Designing a minibinder against an archaeal tRNA methyltransferase

The target is tRNA(Phe) 7-((3-amino-3-carboxypropyl)-4-demethylwyosine(37)-N(4))-methyltransferase from Archaeoglobaceae, or possibly one domain of it.

Target sequence: MWEKFREEKLSEFKRADVDEEIRELLETINSVEIFVTLSSCAGRIVVMDMPSFGEKLESVFLGKWHSPPDFDEVLDAVRRGRETTWLMMHPPIVHVACRDLKVAEKLLSVAKKAGFRRSGVISFKKLVVEIASPERLEAVVSVKGKIADEEFLKVNYEYAVKKLLKSRERMKKFEKVFKEAFL

The starting design is a minibinder of 69 residues: RLTFEDYVDIHRQPGGIDRFADNLSERLRRLFLEFAAEFQRIVGPGEPTPENRREAEAAFDRFMARADQ

Folding the sequences together gives this model.
């Protein structure tokens, strides 16, 4: 039962358009027969325009970057905002199905040892562990198309880039600890 | 899949419920602790008896169904 499920999910993984920044980690996890990856994100910086609070929400992505953008790219994206414009950094996330409860718990201990304190079981039926890096930033940077302070925007941009890069270092640490525990 | 036997093993261990709850997402932790309280009322400490096993299994099945939503 597990072997057939895993084979199916490995096939889906091989066909999936995965972010290149996380591919090595996913391959390492998938090399261990008691695990199989489901969904993933390498983390990203986004600029998003959000409608007035309390109304029906129709958010619009003004920019999305899986690698650090230049400040000018972010500034240009923010300038296209019309409502409440946010700068966000969202961390890498990996969903891993586990053969049994014992290996799910061991995977979580590895994740926590590597600093992935937001990790946990999210499904009992498939025994799915969500491994999520703790780095995030969400800041309002423009209201009604007006940037109140470009220096404030630049500081938040710089932190967003630093957090994205730190989350990538944390992913490499997780892979190292994972190899030591399972390989 | 979390099994009834998996849960019984967790339940009978001192501190087992709290340690396992720490490994859950926020949503699953709330549902799990609510079920843990119900299971304790039905079974008490230790393992299910022949007299309470069917009720304990039914409670576990309802918990699993809620967790899947």
């Amino acid at each position: 039962m597990w072997e057939k499920f895993r084979e199916e999910k490995l096939s889906e993984f091989k066909r999936a358009d995965v972010d290149e920044e996380i591919r090595e980690l996913l391959e390492t996890i998938n090399s261990v027969e008691i695990f199989v990856t489901l969904s993933s994100c390498a983390g990203r910086i986004v600029v998003m325009d959000m409608p007035s609070f309390g109304e029906k929400l129709e958010s619009v992505f003004l920019g999305k970057w899986h690698s650090p953008p230049d400040f000018d790219e972010v500034l240009d994206a923010v300038r296209r905002g019309r409502e409440t414009t946010w700068l966000m950094m969202h961390p890498p996330i990996v969903h891993v199905a586990c053969r049994d409860l014992k290996v799910a718990e061991k995977l979580l201990s590895v994740a926590k040892k590597a600093g992935f304190r937001r990790s946990g079981v999210i499904s009992f039926k498939k025994l799915v562990v969500e491994i999520a890096s703790p780095e995030r930033l969400e800041a309002v940077v423009s209201v009604k198309g007006k940037i109140a302070d470009e220096e404030f925007l630049k500081v938040n941009y710089e932190y967003a880039v630093k957090k994205l890069l730190k989350s990538r270092e944390r992913m490499k640490k997780f892979e190292k600890v994972f190899k030591e525990a399972f390989l | 899949r979390l099994t009834f036997e998996d849960y019984v093993d967790i339940h009978r261990q001192p501190g087992g419920i709290d340690r396992f709850a720490d490994n859950l997402s926020e949503r699953l932790r709330r549902l799990f602790l609510e079920f843990a309280a119900e299971f304790q009322r039905i079974v008490g400490p230790g393992e299910p008896t022949p007299e309470n096993r069917r009720e304990a299994e039914a409670a576990f099945d309802r918990f699993m169904a809620r967790a899947d939503q």

The site on the target combines helical residues L101, E105, L108 and K112, a strand running from G120 to S123, and the loop that follows, made of F124, K125, K126 and L127. All structures and effects on binding described here come from computer modelling, and none has been measured.

In the starting complex, binder residues L2, F20, L24, L28, F63, M64 and A67 gather around target F124. Binder N23 and S25 form backbone hydrogen bonds with target V121, while R1 and D68, at opposite ends of the binder, meet target K125. Each mutant is made from the best design so far and compared with it.

What happens when N23H puts a histidine in the binder's second helix? Predicted affinity falls. Histidine still rests against target L108 and keeps the backbone bond to V121, but the asparagine's hydrogen bond to K112 is gone. Binder D68 also stops packing against target K125, so either loss may contribute.

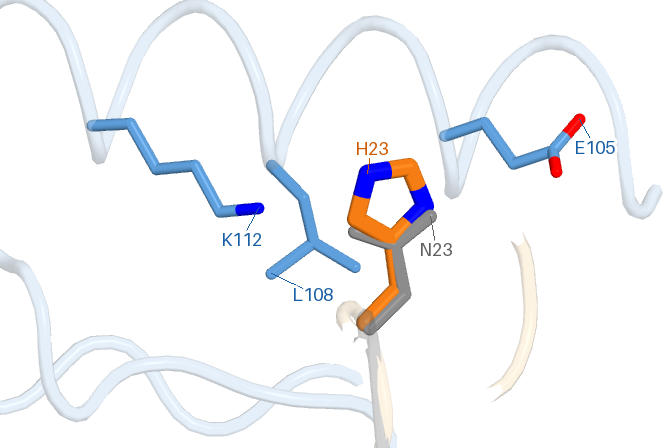
N23H near target E105, L108 and K112, with the old side chain in gray, the new one in orange and target residues in blue. In every panel, a dashed line is a polar contact in that particular model; the text counts only contacts that most of the models share.

How does R1K/L28A, which alters the binder's first residue and its third helix, fare? The pair is predicted to be deleterious. Lysine keeps the arginine's backbone bond and packing with target K125. Binder L28, however, spans target V121, I122, S123 and F124, and alanine reaches only F124. Other contacts shift too, with binder D68 trading its salt bridge to K125 for a hydrogen bond to target S123. Lost packing along the strand is a likely cause, though neither mutation is tested alone.

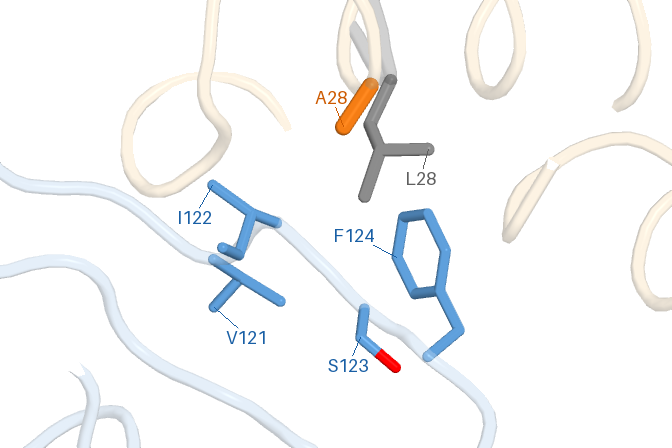
L28A beside target V121, I122, S123 and F124.

What about D22L/L28F, with a leucine in the second helix and an aromatic ring at position 28? Predicted affinity falls sharply, and the binder can no longer be placed on the target with confidence. The original D22 only grazes target K112, whereas L28 is central to the interface. That makes the ring the likelier culprit, but this mutant cannot separate the two.

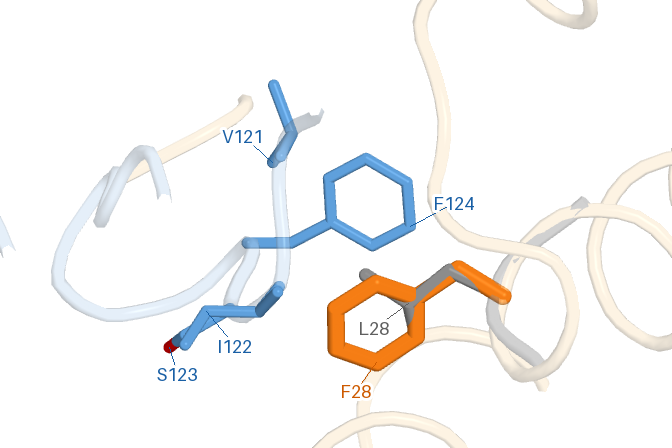
L28F laid onto the earlier design's pose, with target V121, I122, S123 and F124.

Does F39Y, which adds a hydroxyl in the binder's third helix, make a difference? It is predicted to be neutral. Neither ring makes a lasting contact with the target, which probably explains the tolerance. The mutation is not kept.

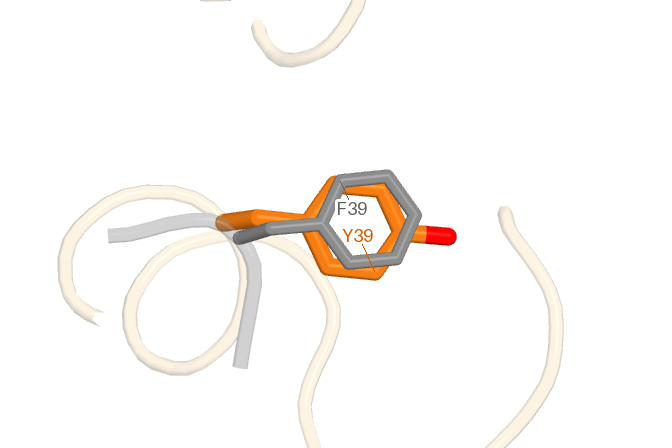
F39Y, with no target residue close enough to be drawn.

What does F63V do in the binder's fourth helix? It lowers predicted affinity. The phenylalanine lies against target F124, and the short, branched valine has no stable contact there. Binder F32 now touches F124, but binder L2 loses its backbone bond to that residue, and D6 and L28 lose contact with target L101 and S123, respectively. Shortening this side chain seems to disturb the wider fit.

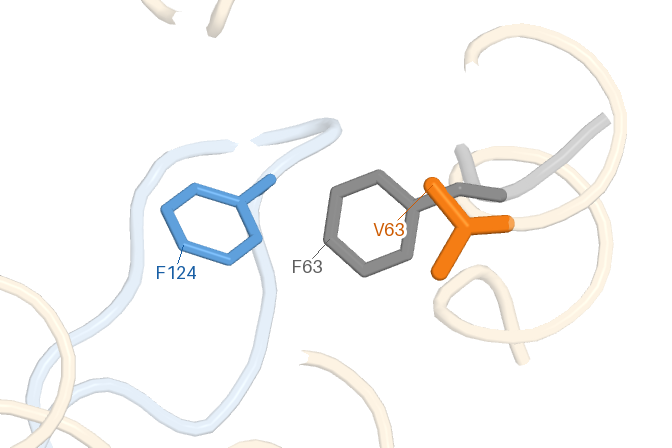
F63V beside target F124.

And S25R, in the loop between the binder's second and third helices? Predicted affinity is essentially unchanged. Arginine retains the backbone bond to target V121, lies against G120 and I122, hydrogen bonds to the backbone of R118 and forms a salt bridge with E130. These additions bring no evident gain, perhaps because ordering and desolvating a long charged side chain costs as much as they return. Serine stays.

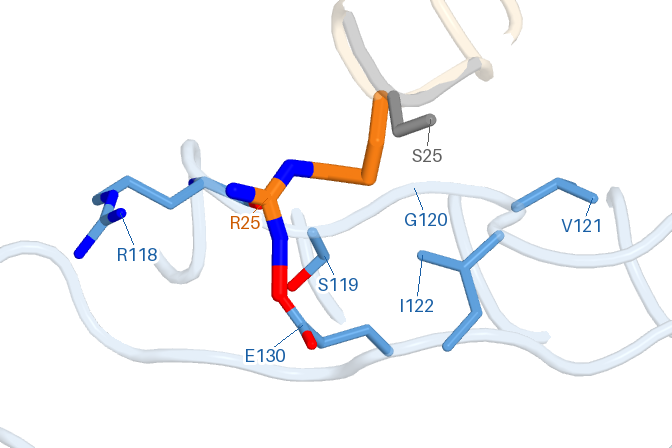
S25R with target R118, S119, G120, V121, I122 and E130.

How does L28F behave by itself? It is predicted to be strongly deleterious, again with no reliable bound arrangement. The ring is therefore enough to do this damage without D22L. Leucine's place against target V121 through F124 appears to be closely fitted, with phenylalanine too bulky and alanine probably too small.

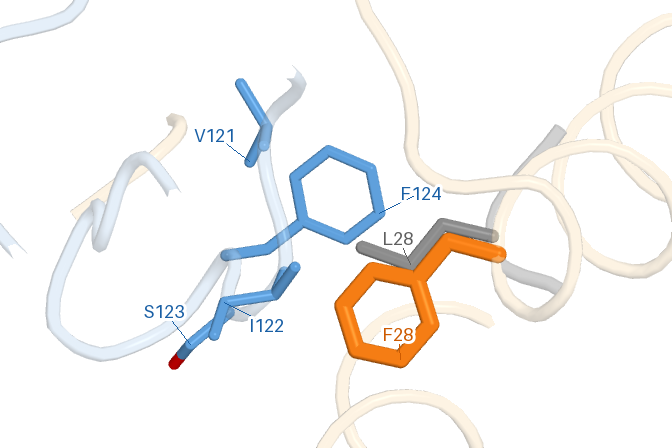
L28F alone, with target V121, I122, S123 and F124.

What follows from the same exchange in the nearby binder loop, L24F? A large drop in predicted affinity results. Leucine touches target V121 and F124, while the mutant yields no trustworthy pose. Position 24 lies between the two residues that hydrogen bond to the backbone of V121, so extra bulk may push that whole segment away from the strand.

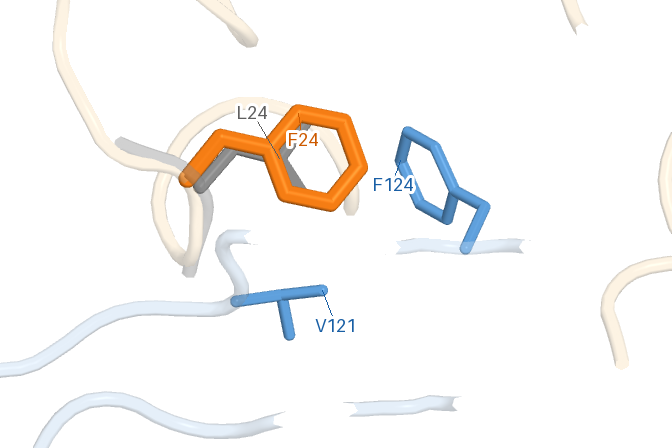
L24F beside target V121 and F124.

How does the binder respond to N23E/F63N, which places polar side chains in the second and fourth helices? Predicted affinity falls, and the binder adopts a different pose. Glutamate might seem a natural partner for target K112, but it ends up against target M50, giving up the contacts with L108, K112 and V121. Asparagine at 63 loses the packing on target F124. With both contact points altered, the blame cannot be divided.

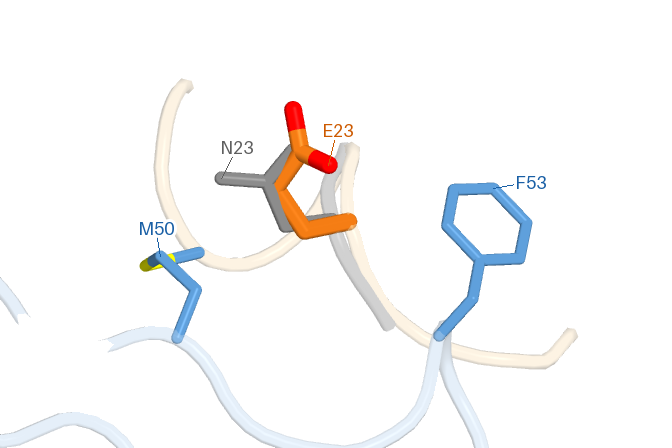
N23E near target M50 and F53, with the old binder laid onto the new pose.

What comes of A67W in the binder's fourth helix? Predicted affinity drops steeply, and no dependable complex emerges. The alanine's methyl group already touches target F124, which suggests there is little room for an indole ring.

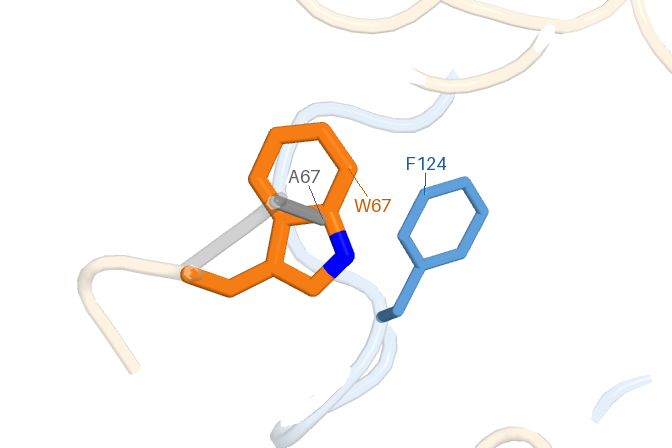
A67W beside target F124.

What if tryptophan goes into the second helix instead, as part of N23W/R30A? This mutant is predicted to be deleterious. Tryptophan preserves the contact with target L108 and the backbone bond to V121 but, like histidine, lacks the bond to K112. Position 30, in the third helix, has no consistent target contact before or after, and a new contact between binder L2 and target L101 does not rescue the pair. The parallel with N23H points to the missing hydrogen bond, although R30A could also matter.

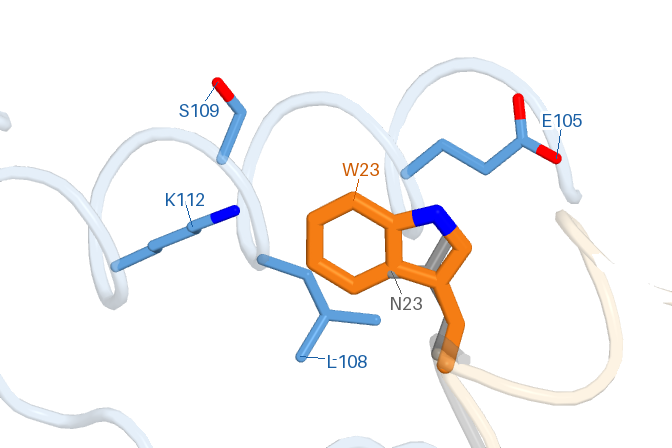
N23W with target E105, L108, S109 and K112.

Where does R1I/D6W, which puts two hydrophobic residues near the binder's N terminus, lead? The predicted effect is neutral. Isoleucine removes the positive side chain beside target K125, but it loses the backbone bond there and only brushes F124 and K125. Tryptophan, in the first helix, touches target L101 just as aspartate does. The hydrogen bonds from binder L2 to F124 and from binder N23 to K112 also disappear. Gains and losses may cancel, and the starting design remains the best design so far.

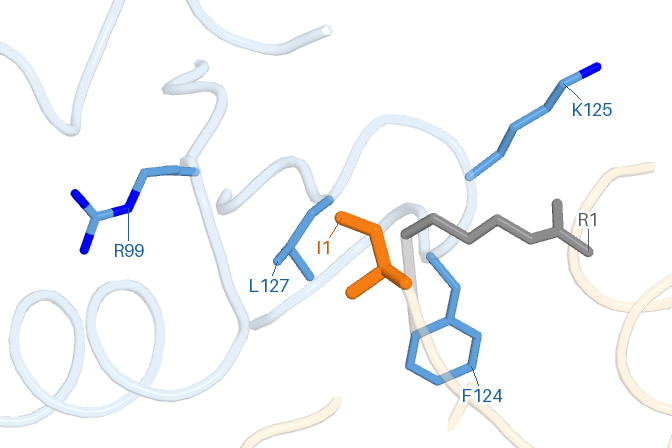
R1I with target R99, F124, K125 and L127.

How much does D68N, which swaps an acid for an amide in the fourth helix, matter? Predicted affinity goes down. Asparagine still lies against target K125 but cannot form the aspartate's salt bridge. Since the two side chains are nearly the same shape, the result suggests that negative charge is useful beside this lysine-bearing loop.

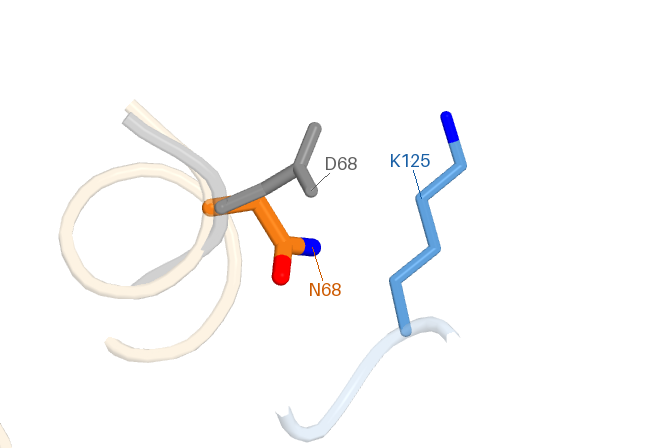
D68N beside target K125.

What is the effect of two tyrosines, S25Y/F63Y? They are predicted to be highly deleterious, leaving the binder without a convincing placement. Originally, binder S25 bonds to the backbone of target V121 and F63 rests on target F124. A ring at 25 might crowd the strand, although arginine fits there, or a hydroxyl at 63 might be buried without a partner. Neither possibility is isolated.

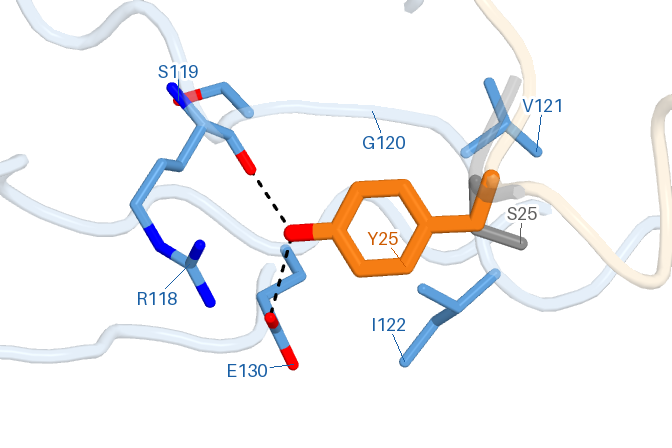
S25Y with target R118, S119, G120, V121, I122 and E130.

How about R1D/I10L, which reverses the first residue's charge and reshapes a side chain in the first helix? Predicted affinity rises, and this becomes the best design so far. Arginine holds a like charge near target K125, whereas aspartate packs against that lysine and forms a salt bridge with K126. Leucine settles against target L101, which isoleucine scarcely reaches, and binder L2 joins it there. The gain comes despite losing the first residue's backbone bond and binder D68's salt bridge, both to K125. Better charge matching and better packing are both plausible causes, and both mutations are carried forward.

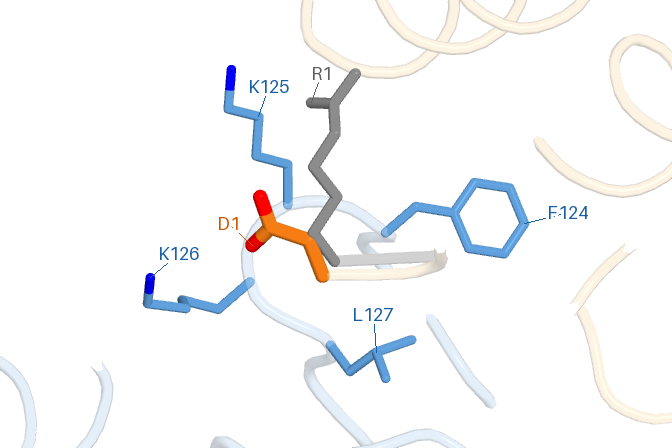
R1D with target F124, K125, K126 and L127.

On this new background, what does L2F do in the binder's N-terminal loop? Predicted affinity declines. Phenylalanine touches target L101 and F124 and keeps the backbone bond to F124, just as leucine does, so the contacts do not explain the loss. Leucine is retained.

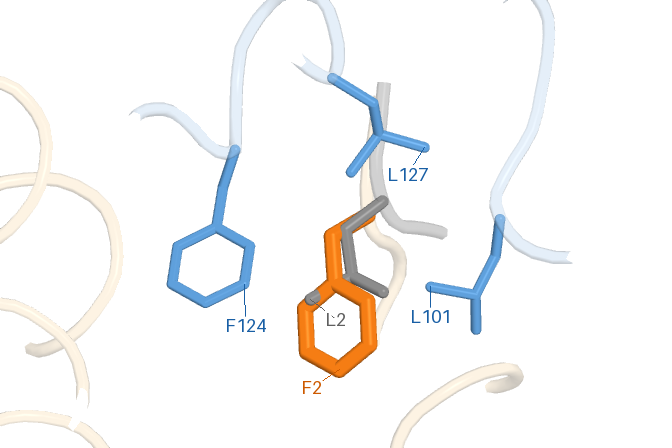
L2F with target L101, F124 and L127.

What happens with F63M, which exchanges a ring in the fourth helix for a flexible chain? The mutation is predicted to be beneficial and is kept. Methionine maintains the contact with target F124, and binder F32 now reaches that ring as well. F32 also does so in F63V, where predicted affinity falls, so its contact alone is not enough. Methionine may be slim enough to admit F32 while, unlike valine, remaining long enough to touch F124 itself.

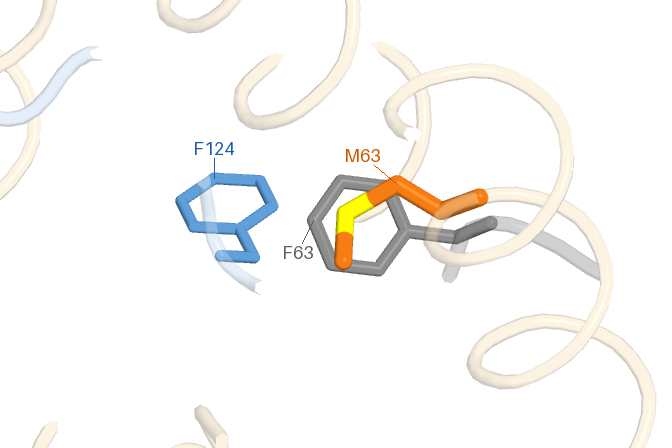
F63M beside target F124.

The best design overall is R1D/I10L/F63M, with a confidently modelled interface and a predicted affinity far above that of the starting design. In its complex, binder D1 forms its salt bridge with target K125 and hydrogen bonds to the backbone of K126, which suggests that the aspartate can pair with either lysine.

Final sequence: DLTFEDYVDLHRQPGGIDRFADNLSERLRRLFLEFAAEFQRIVGPGEPTPENRREAEAAFDRMMARADQ

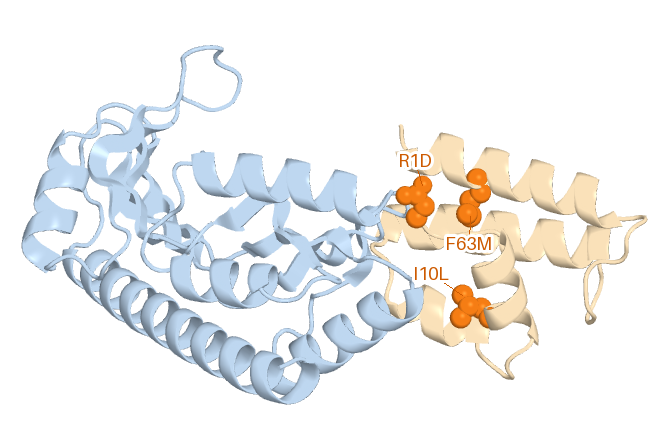
The whole final complex, with the target in pale blue, the binder in pale orange and the side chains of R1D/I10L/F63M as orange spheres.

For this target, the predictions favor a closely fitted hydrophobic pocket around F124, built from binder L2, F20, L24, L28, F32, M63, M64 and A67. Among the residues tried, they prefer leucine at 2, 24 and 28, methionine at 63 and a small alanine at 67. Beside the pocket, they favor backbone hydrogen bonds from binder positions 23 and 25 to target V121, with asparagine at 23 to reach K112. Acidic side chains at 1 and 68 appear to suit the target's K125 and K126 loop, and leucine at 10 covers target L101, though the benefit at 1 and 10 is seen only as a pair.

The predictions argue most strongly against aromatic bulk at 24, 28 or 67, and against paired tyrosines at 25 and 63. They also disfavor shortening the side chains that line the pocket, replacing N23 or neutralizing D68. Extra contacts at the rim, such as those of arginine at 25, need not raise predicted affinity, so the fit around target F124 deserves attention first.